Designing a minibinder against Oxidation resistance protein 1

The surface this binder covers on Encephalitozoon Oxidation resistance protein 1 comprises an exposed strand, a neighbouring helix, nearby loops and a stretch near the amino terminus. The 76-residue starting binder has two helices and three strands, and pairs its first strand with the target's.

Target sequence: MCAEDRQRCFLDSSLPSLPELRFSMIHNGKEYRNSILSGKVVTGLREALEDRYKYSTTWKLLFSTFEDGFSYRTFLESFEEDGWPFVLACKTREGELLGAFFEDRIRISRAVYGKPSTFLFTTAKNKAVQPEDISTDNELMIFTMSKNKEANIYCCPDFLAFGCSGEKFGLLINKSLLDGETYPIETFGNHPLASKSHFRISYIELWLIQI

Starting binder: MEVEELFEKLLKKAKEGIKRKPRIIIIRIDDDVKLRIDIGPKGNIKIYLEVNKDIPPETIKEMAERLKEELEKELK

A model of the two together, with the target as the first chain:
Amino acid sequence: MCAEDRQRCFLDSSLPSLPELRFSMIHNGKEYRNSILSGKVVTGLREALEDRYKYSTTWKLLFSTFEDGFSYRTFLESFEEDGWPFVLACKTREGELLGAFFEDRIRISRAVYGKPSTFLFTTAKNKAVQPEDISTDNELMIFTMSKNKEANIYCCPDFLAFGCSGEKFGLLINKSLLDGETYPIETFGNHPLASKSHFRISYIELWLIQI
Amino acid sequence: MEVEELFEKLLKKAKEGIKRKPRIIIIRIDDDVKLRIDIGPKGNIKIYLEVNKDIPPETIKEMAERLKEELEKELK
């Protein structure tokens, strides 16, 4: 009688929803209010997670270009924090939000690694042409691994990438932390995550999902 | 917004989204409407549609069923 009368919905019986639990995004022991991730995007990402991560009450900020600067070394060192999994988010100069979820601590390696749980996400609808189209928070797309258990993360001294096919990547972040690339990759079955294949990055955030 | 206008807006956005071949699409219109589409490996679809508008529940169910039918055609 209460809330159900005010919210009209159709549900496929197999789709779970988030529990009515408190949820916090934390930096230095305090609620962090400067995230590039909006509540709508965070809710959408949480709803897409496996149960063991979905019900986490806390995401911890491990790295932010706004807070910590643009050092690739500092970014990579942030993965020395105990725990996994991670959400890496990028906000482009055009205001598009995109990134990856993954369970692997990133380190420089000659080998490609990564678990099948890795997925890419974007709120980009290509270019906004109308004021209502500028709100990237209203559309979230998630690209999971579309086939078998391929390695999906490559990190070298010059860049970090997710989804590798020859010399093209589903998502690439340059060591400058200011430039990225995105291409369609069969690993994730994704289209480009941004309106441009080569894009400028305004902000990067790395979040730890605490269990 | 009228029911048919809402349906057409949701369908247009969803059709554009499924062409990008994601596993999950979440579309919000204002604070009132949320559409989540889960796309299975064989093209089967699960739909979650929330509407915080003065629209009868049966009409919302019919809208969701219409959306599912149209989107499954796009995936075939």

All structures and binding effects described here are computed predictions, not measurements. Each mutant is made from, and compared with, the incumbent, the best binder so far.

Problem: True or false: R36->K is predicted to weaken binding.

Solution: True, so the starting design stays. In the binder's second strand, R36 rests against target E47 and hydrogen-bonds to its backbone. With lysine, the binder cannot be placed reliably, suggesting that charge alone does not replace arginine's broad hydrogen-bonding group.

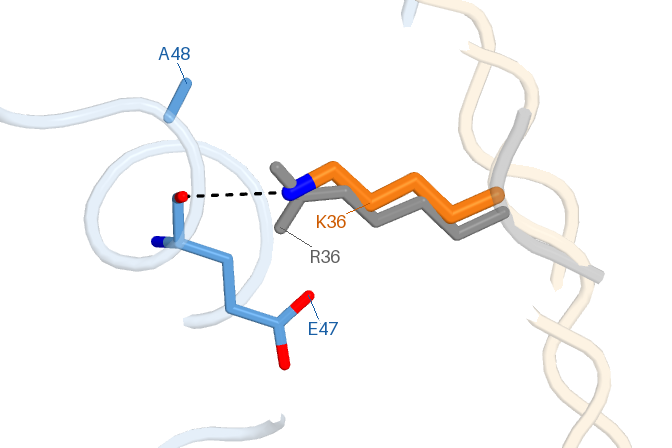
R36->K near target E47 and A48, with the old side chain gray, the new one orange and target residues blue. Each close-up shows one of several predicted models, with close polar atoms joined by dashes; the text follows the consensus of the predictions, so the two can differ.

Problem: Is predicted binding worse or better with R28->F?

Solution: Better, and this mutant becomes the incumbent. Both first-strand residues lie against target K40 and N138 and pair with the N138 backbone. Phenylalanine plausibly covers the lysine's hydrocarbon stem without charge repulsion. Binder D30 also gains a backbone hydrogen bond to target K40, while contacts with target D12, S14 and L15 are lost.

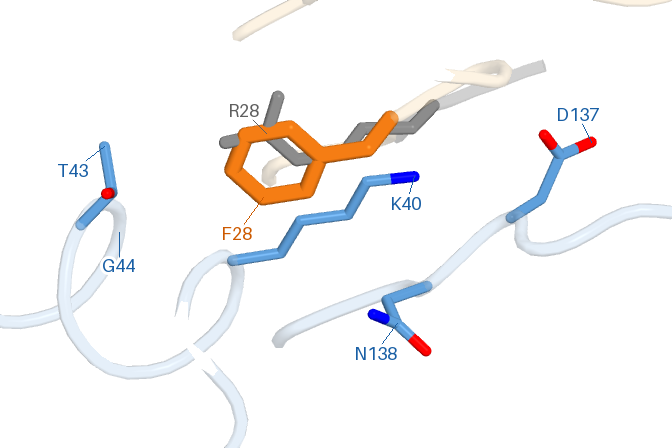
R28->F near target K40 and N138.

Problem: Is the I26->L mutant a predicted improvement or a regression in binding?

Solution: A regression. Either first-strand residue sits against target G44 and L140 and keeps the backbone pairing. The contacts do not explain the loss, though isoleucine's preference for strands may matter.

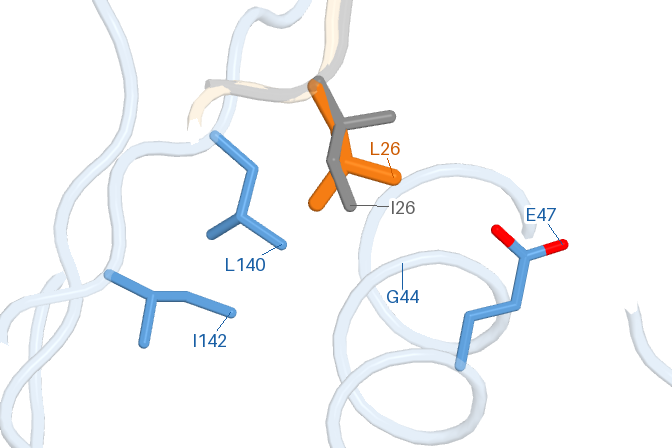
I26->L near target G44 and L140.

Problem: After V51->D, how well is this binder expected to bind?

Solution: Probably far less well. In the third strand, V51 pairs with the backbone of target Q7, whereas aspartate holds no lasting contact. The binder shifts, gaining some packing but losing its salt bridge to target E47 and hydrogen bonds to target A124 and K40. A charge here may disturb the binder's fold.

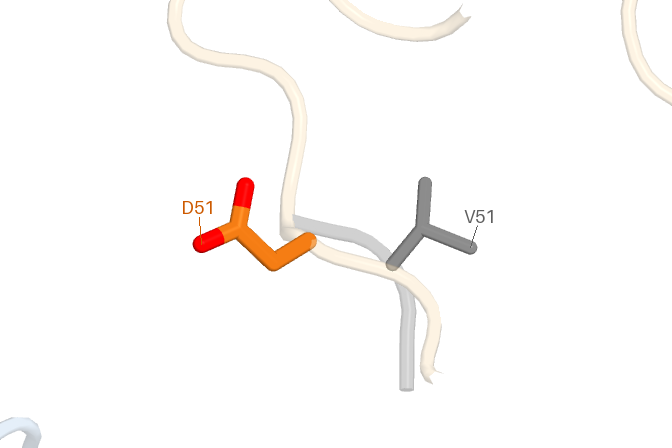
V51->D, with the old binder overlaid on the new pose and no target residue near enough to draw.

Problem: Hypothetically, would E50->N + D54->L make binding worse or better?

Solution: Neither, by prediction, so the incumbent stays. Third-strand E50 forms salt bridges with target R6 and R8, while asparagine only grazes target C9. Binder loop position 54 goes from brushing target Q7 to packing against target E4. The effects may cancel, or both may be small.

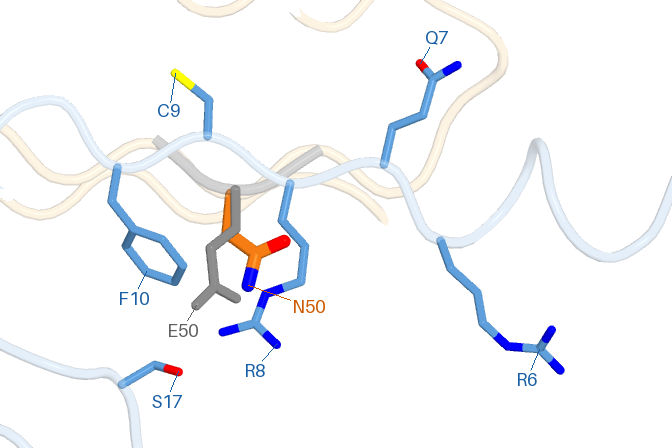
E50->N near target R6, R8 and C9.

Problem: True or false: R20->Q + D30->F weakens modelled binding.

Solution: True, by a large margin. First-helix R20 hydrogen-bonds to the backbones of target A124 and P192. Glutamine stays against target M141 but trades those bonds for contacts with target N126 and H191. Binder loop position 30 loses its backbone hydrogen bond to target K40. Either mutation could be responsible.

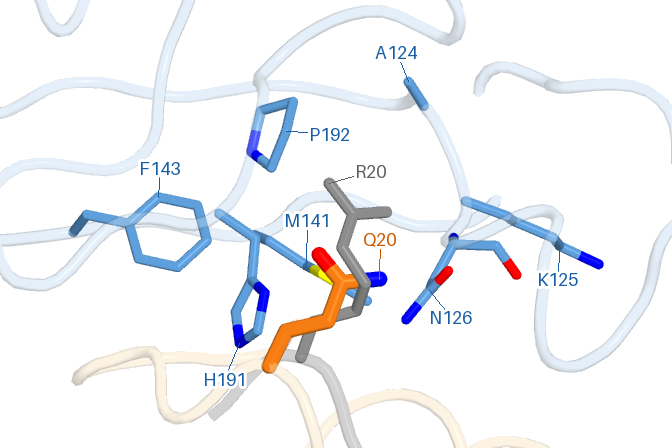
R20->Q near target A124, N126, M141, H191 and P192.

Problem: Is computed binding worse or better with F28->N?

Solution: Far worse. Asparagine still meets target K40 and pairs with the backbone of target N138, but no longer packs against the latter. A small polar amide probably cannot replace the ring's broad face.

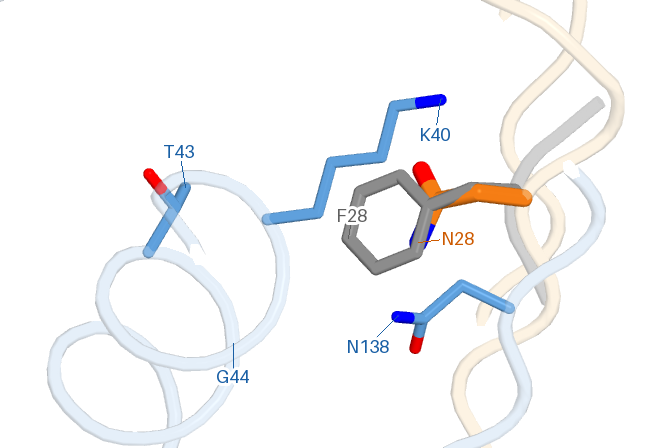
F28->N near target K40 and N138.

Problem: For predicted binding, is K19->S + K34->S an improvement or a regression?

Solution: A large regression. First-helix K19 only skims target H191, while second-strand K34 forms a salt bridge with target E47. Neither serine keeps a stable contact. The lost bridge is a plausible cause, but the mutations are not tested separately.

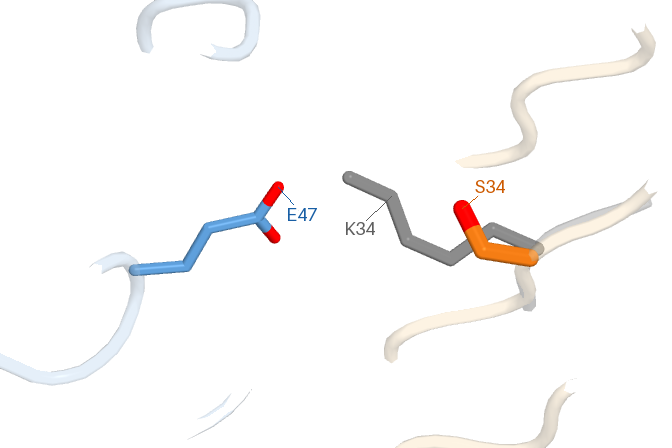
K34->S near target E47.

Problem: After I47->V + I60->V, how well is the binder predicted to bind?

Solution: Probably better, and both mutations join the incumbent. Third-strand position 47 exchanges a backbone hydrogen bond with target L11 for glancing contact with target L11 and D12. Second-helix position 60 stops touching target Q7. These reduced contacts do not explain the gain, and neither valine can be credited alone.

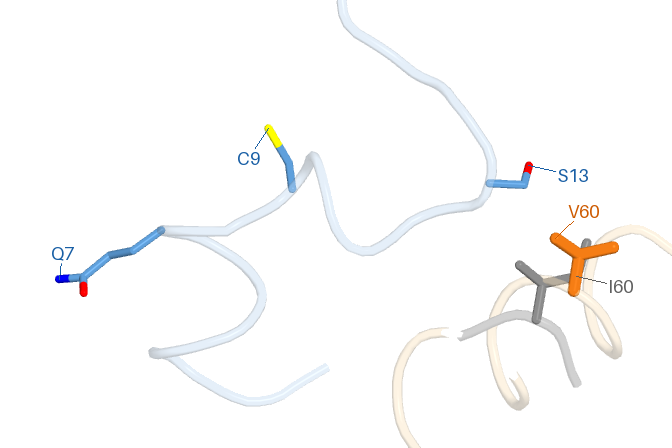
I60->V near target Q7, C9 and S13.

Problem: Would K21->W + P22->V make modelled binding worse or better?

Solution: Much worse. In the loop before the binder's first strand, K21 brushes target F143 and G189, and P22 nestles against target M141 and F143. The mutant has no dependable placement. Lost proline rigidity, added tryptophan bulk or both could be the cause.

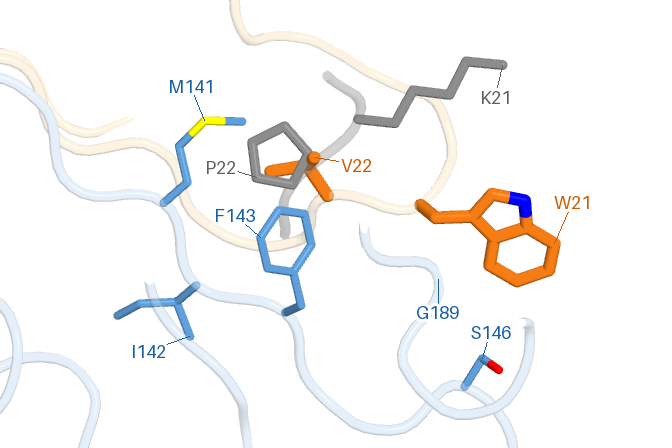
K21->W + P22->V near target M141, F143 and G189.

Problem: True or false: R23->S is expected to make a weaker binder.

Solution: False; predicted binding strengthens, and this mutant becomes the incumbent. First-strand position 23 keeps its backbone pairing with target I142 and its packing against target T144. The pose shifts, and serine adds hydrogen bonds to that threonine's side chain and backbone. A short hydroxyl side chain seems well suited to so close a polar partner.

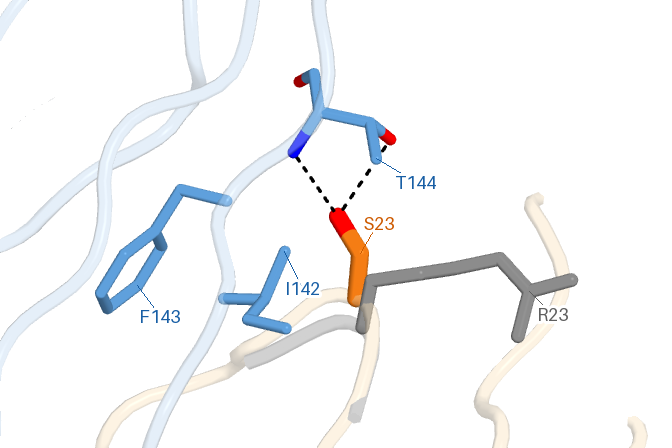
R23->S near target I142, F143 and T144.

Problem: Is predicted binding worse or better with R20->E?

Solution: Worse. Binder R20 now lies against target N126 and M141. In a shifted pose, glutamate hydrogen-bonds to target N126 and touches target M141 and H191. The added bond brings no net gain, so arginine's reach or positive charge may matter more.

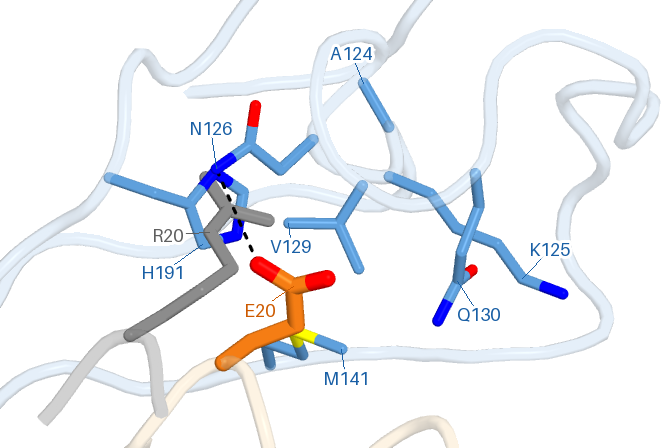
R20->E near target N126, M141 and H191.

Problem: In computed binding, is F28->H an improvement or a regression?

Solution: Neither; it performs on par, and F28 stays. Histidine preserves the packing against target K40 and N138 and the backbone pairing. Since arginine and asparagine both fare worse than phenylalanine, a flat ring appears to be the useful feature.

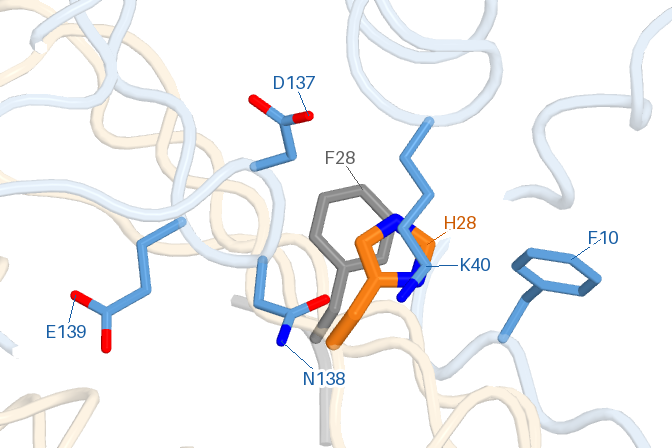
F28->H near target K40 and N138.

Problem: After R20->E + D54->P, how well is the binder expected to bind?

Solution: Probably less well. Glutamate retains arginine's packing against target N126 and M141 and adds hydrogen bonds to target N126 and H191. Binder position 54 has no persistent contact before or after. The loss is consistent with R20->E alone.

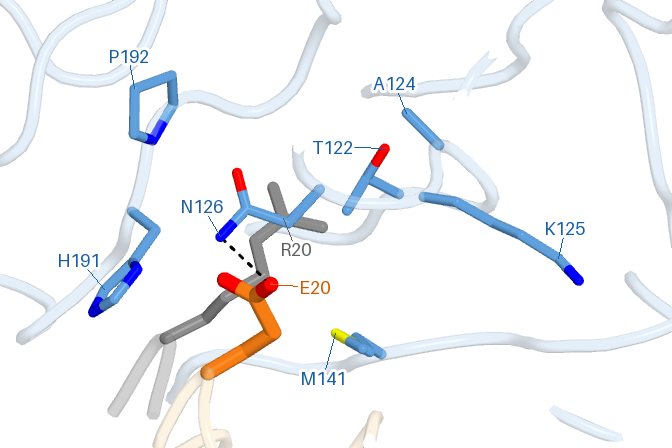
R20->E near target K125, N126, M141 and H191.

Problem: Hypothetically, would F7->Y + R20->E make binding worse or better?

Solution: Worse, by prediction. Neither ring at first-helix position 7 engages the target steadily. Glutamate keeps arginine's packing partners and adds packing and a backbone hydrogen bond with target H191. The charge reversal again seems the likelier cause, perhaps because target K125 is nearby.

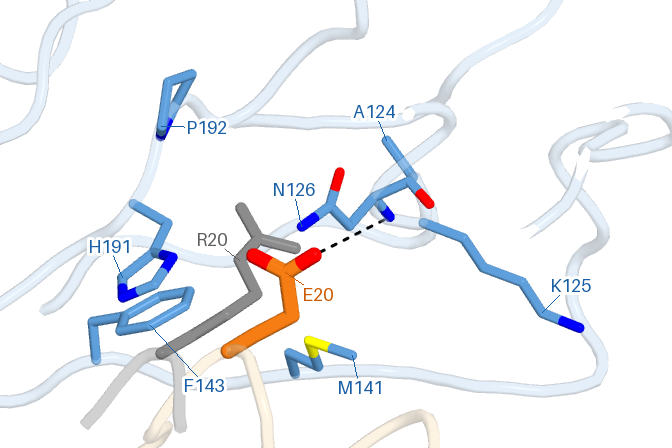
R20->E near target K125, N126, M141 and H191.

Problem: True or false: G17->R weakens predicted binding.

Solution: True. First-helix G17 hardly reaches target M141, whereas arginine packs there and forms a salt bridge with target E139. The binder moves, however: its I24 gains packing with target I142 while its I25 leaves target M141. The added bulk may displace a better fit.

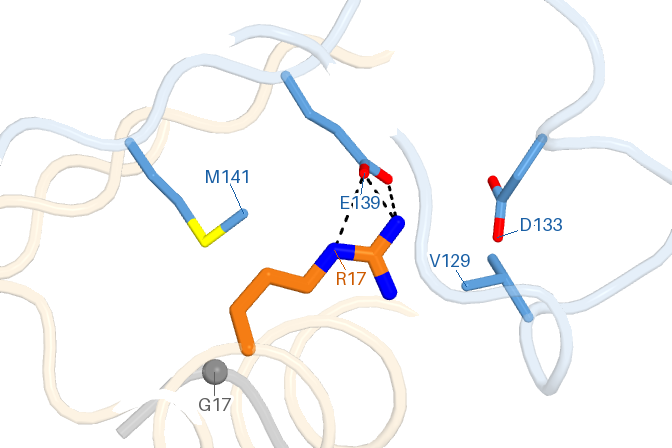
G17->R near target E139 and M141.

Problem: Is modelled binding worse or better with K53->G?

Solution: Neither; it is about unchanged, and the incumbent stays. This binder loop position has no lasting target contact with either residue, which probably explains its tolerance.

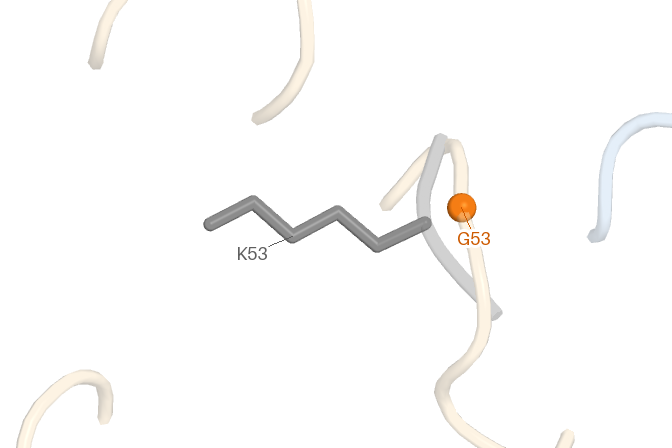
K53->G, with the old binder overlaid on the new pose and no target residue near enough to draw.

The best design carries R23->S + R28->F + I47->V + I60->V. It is predicted to bind far better than the start, with a confidently modelled interface.

Final binder: MEVEELFEKLLKKAKEGIKRKPSIIIIFIDDDVKLRIDIGPKGNIKVYLEVNKDIPPETVKEMAERLKEELEKELK

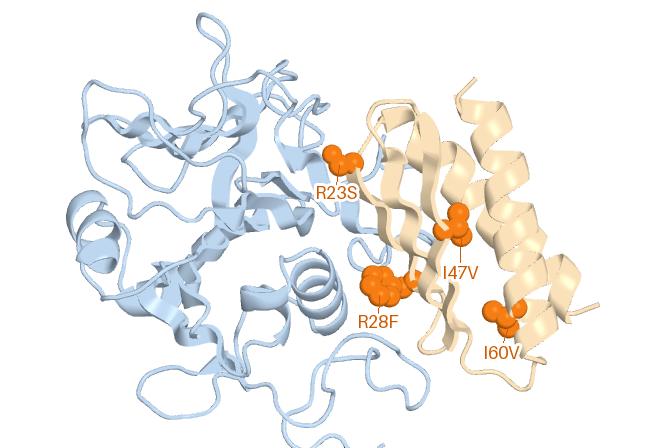
The final complex, with the target pale blue, the binder pale orange and the mutated side chains as orange spheres.

The predictions favor a binder whose first strand pairs with the backbone of target N138, L140 and I142. Along that strand, they favor serine at 23 to hydrogen-bond with target T144, isoleucine over leucine at 26 against target G44, and an aromatic ring at 28 against target K40 and N138. Binder I25 and I27 add packing against target M141 and E139.

Around the strand, they favor keeping binder R20 and P22 against target M141, and binder K34 and R36 at target E47. Valines at 47 and 60 are favored as a pair, and the starting contacts with the target's amino-terminal stretch appear dispensable. The predictions argue against acidic residues at binder positions 20 and 51, asparagine at 28, lysine at 36 and bulky arginine at 17, even where a new hydrogen bond or salt bridge forms.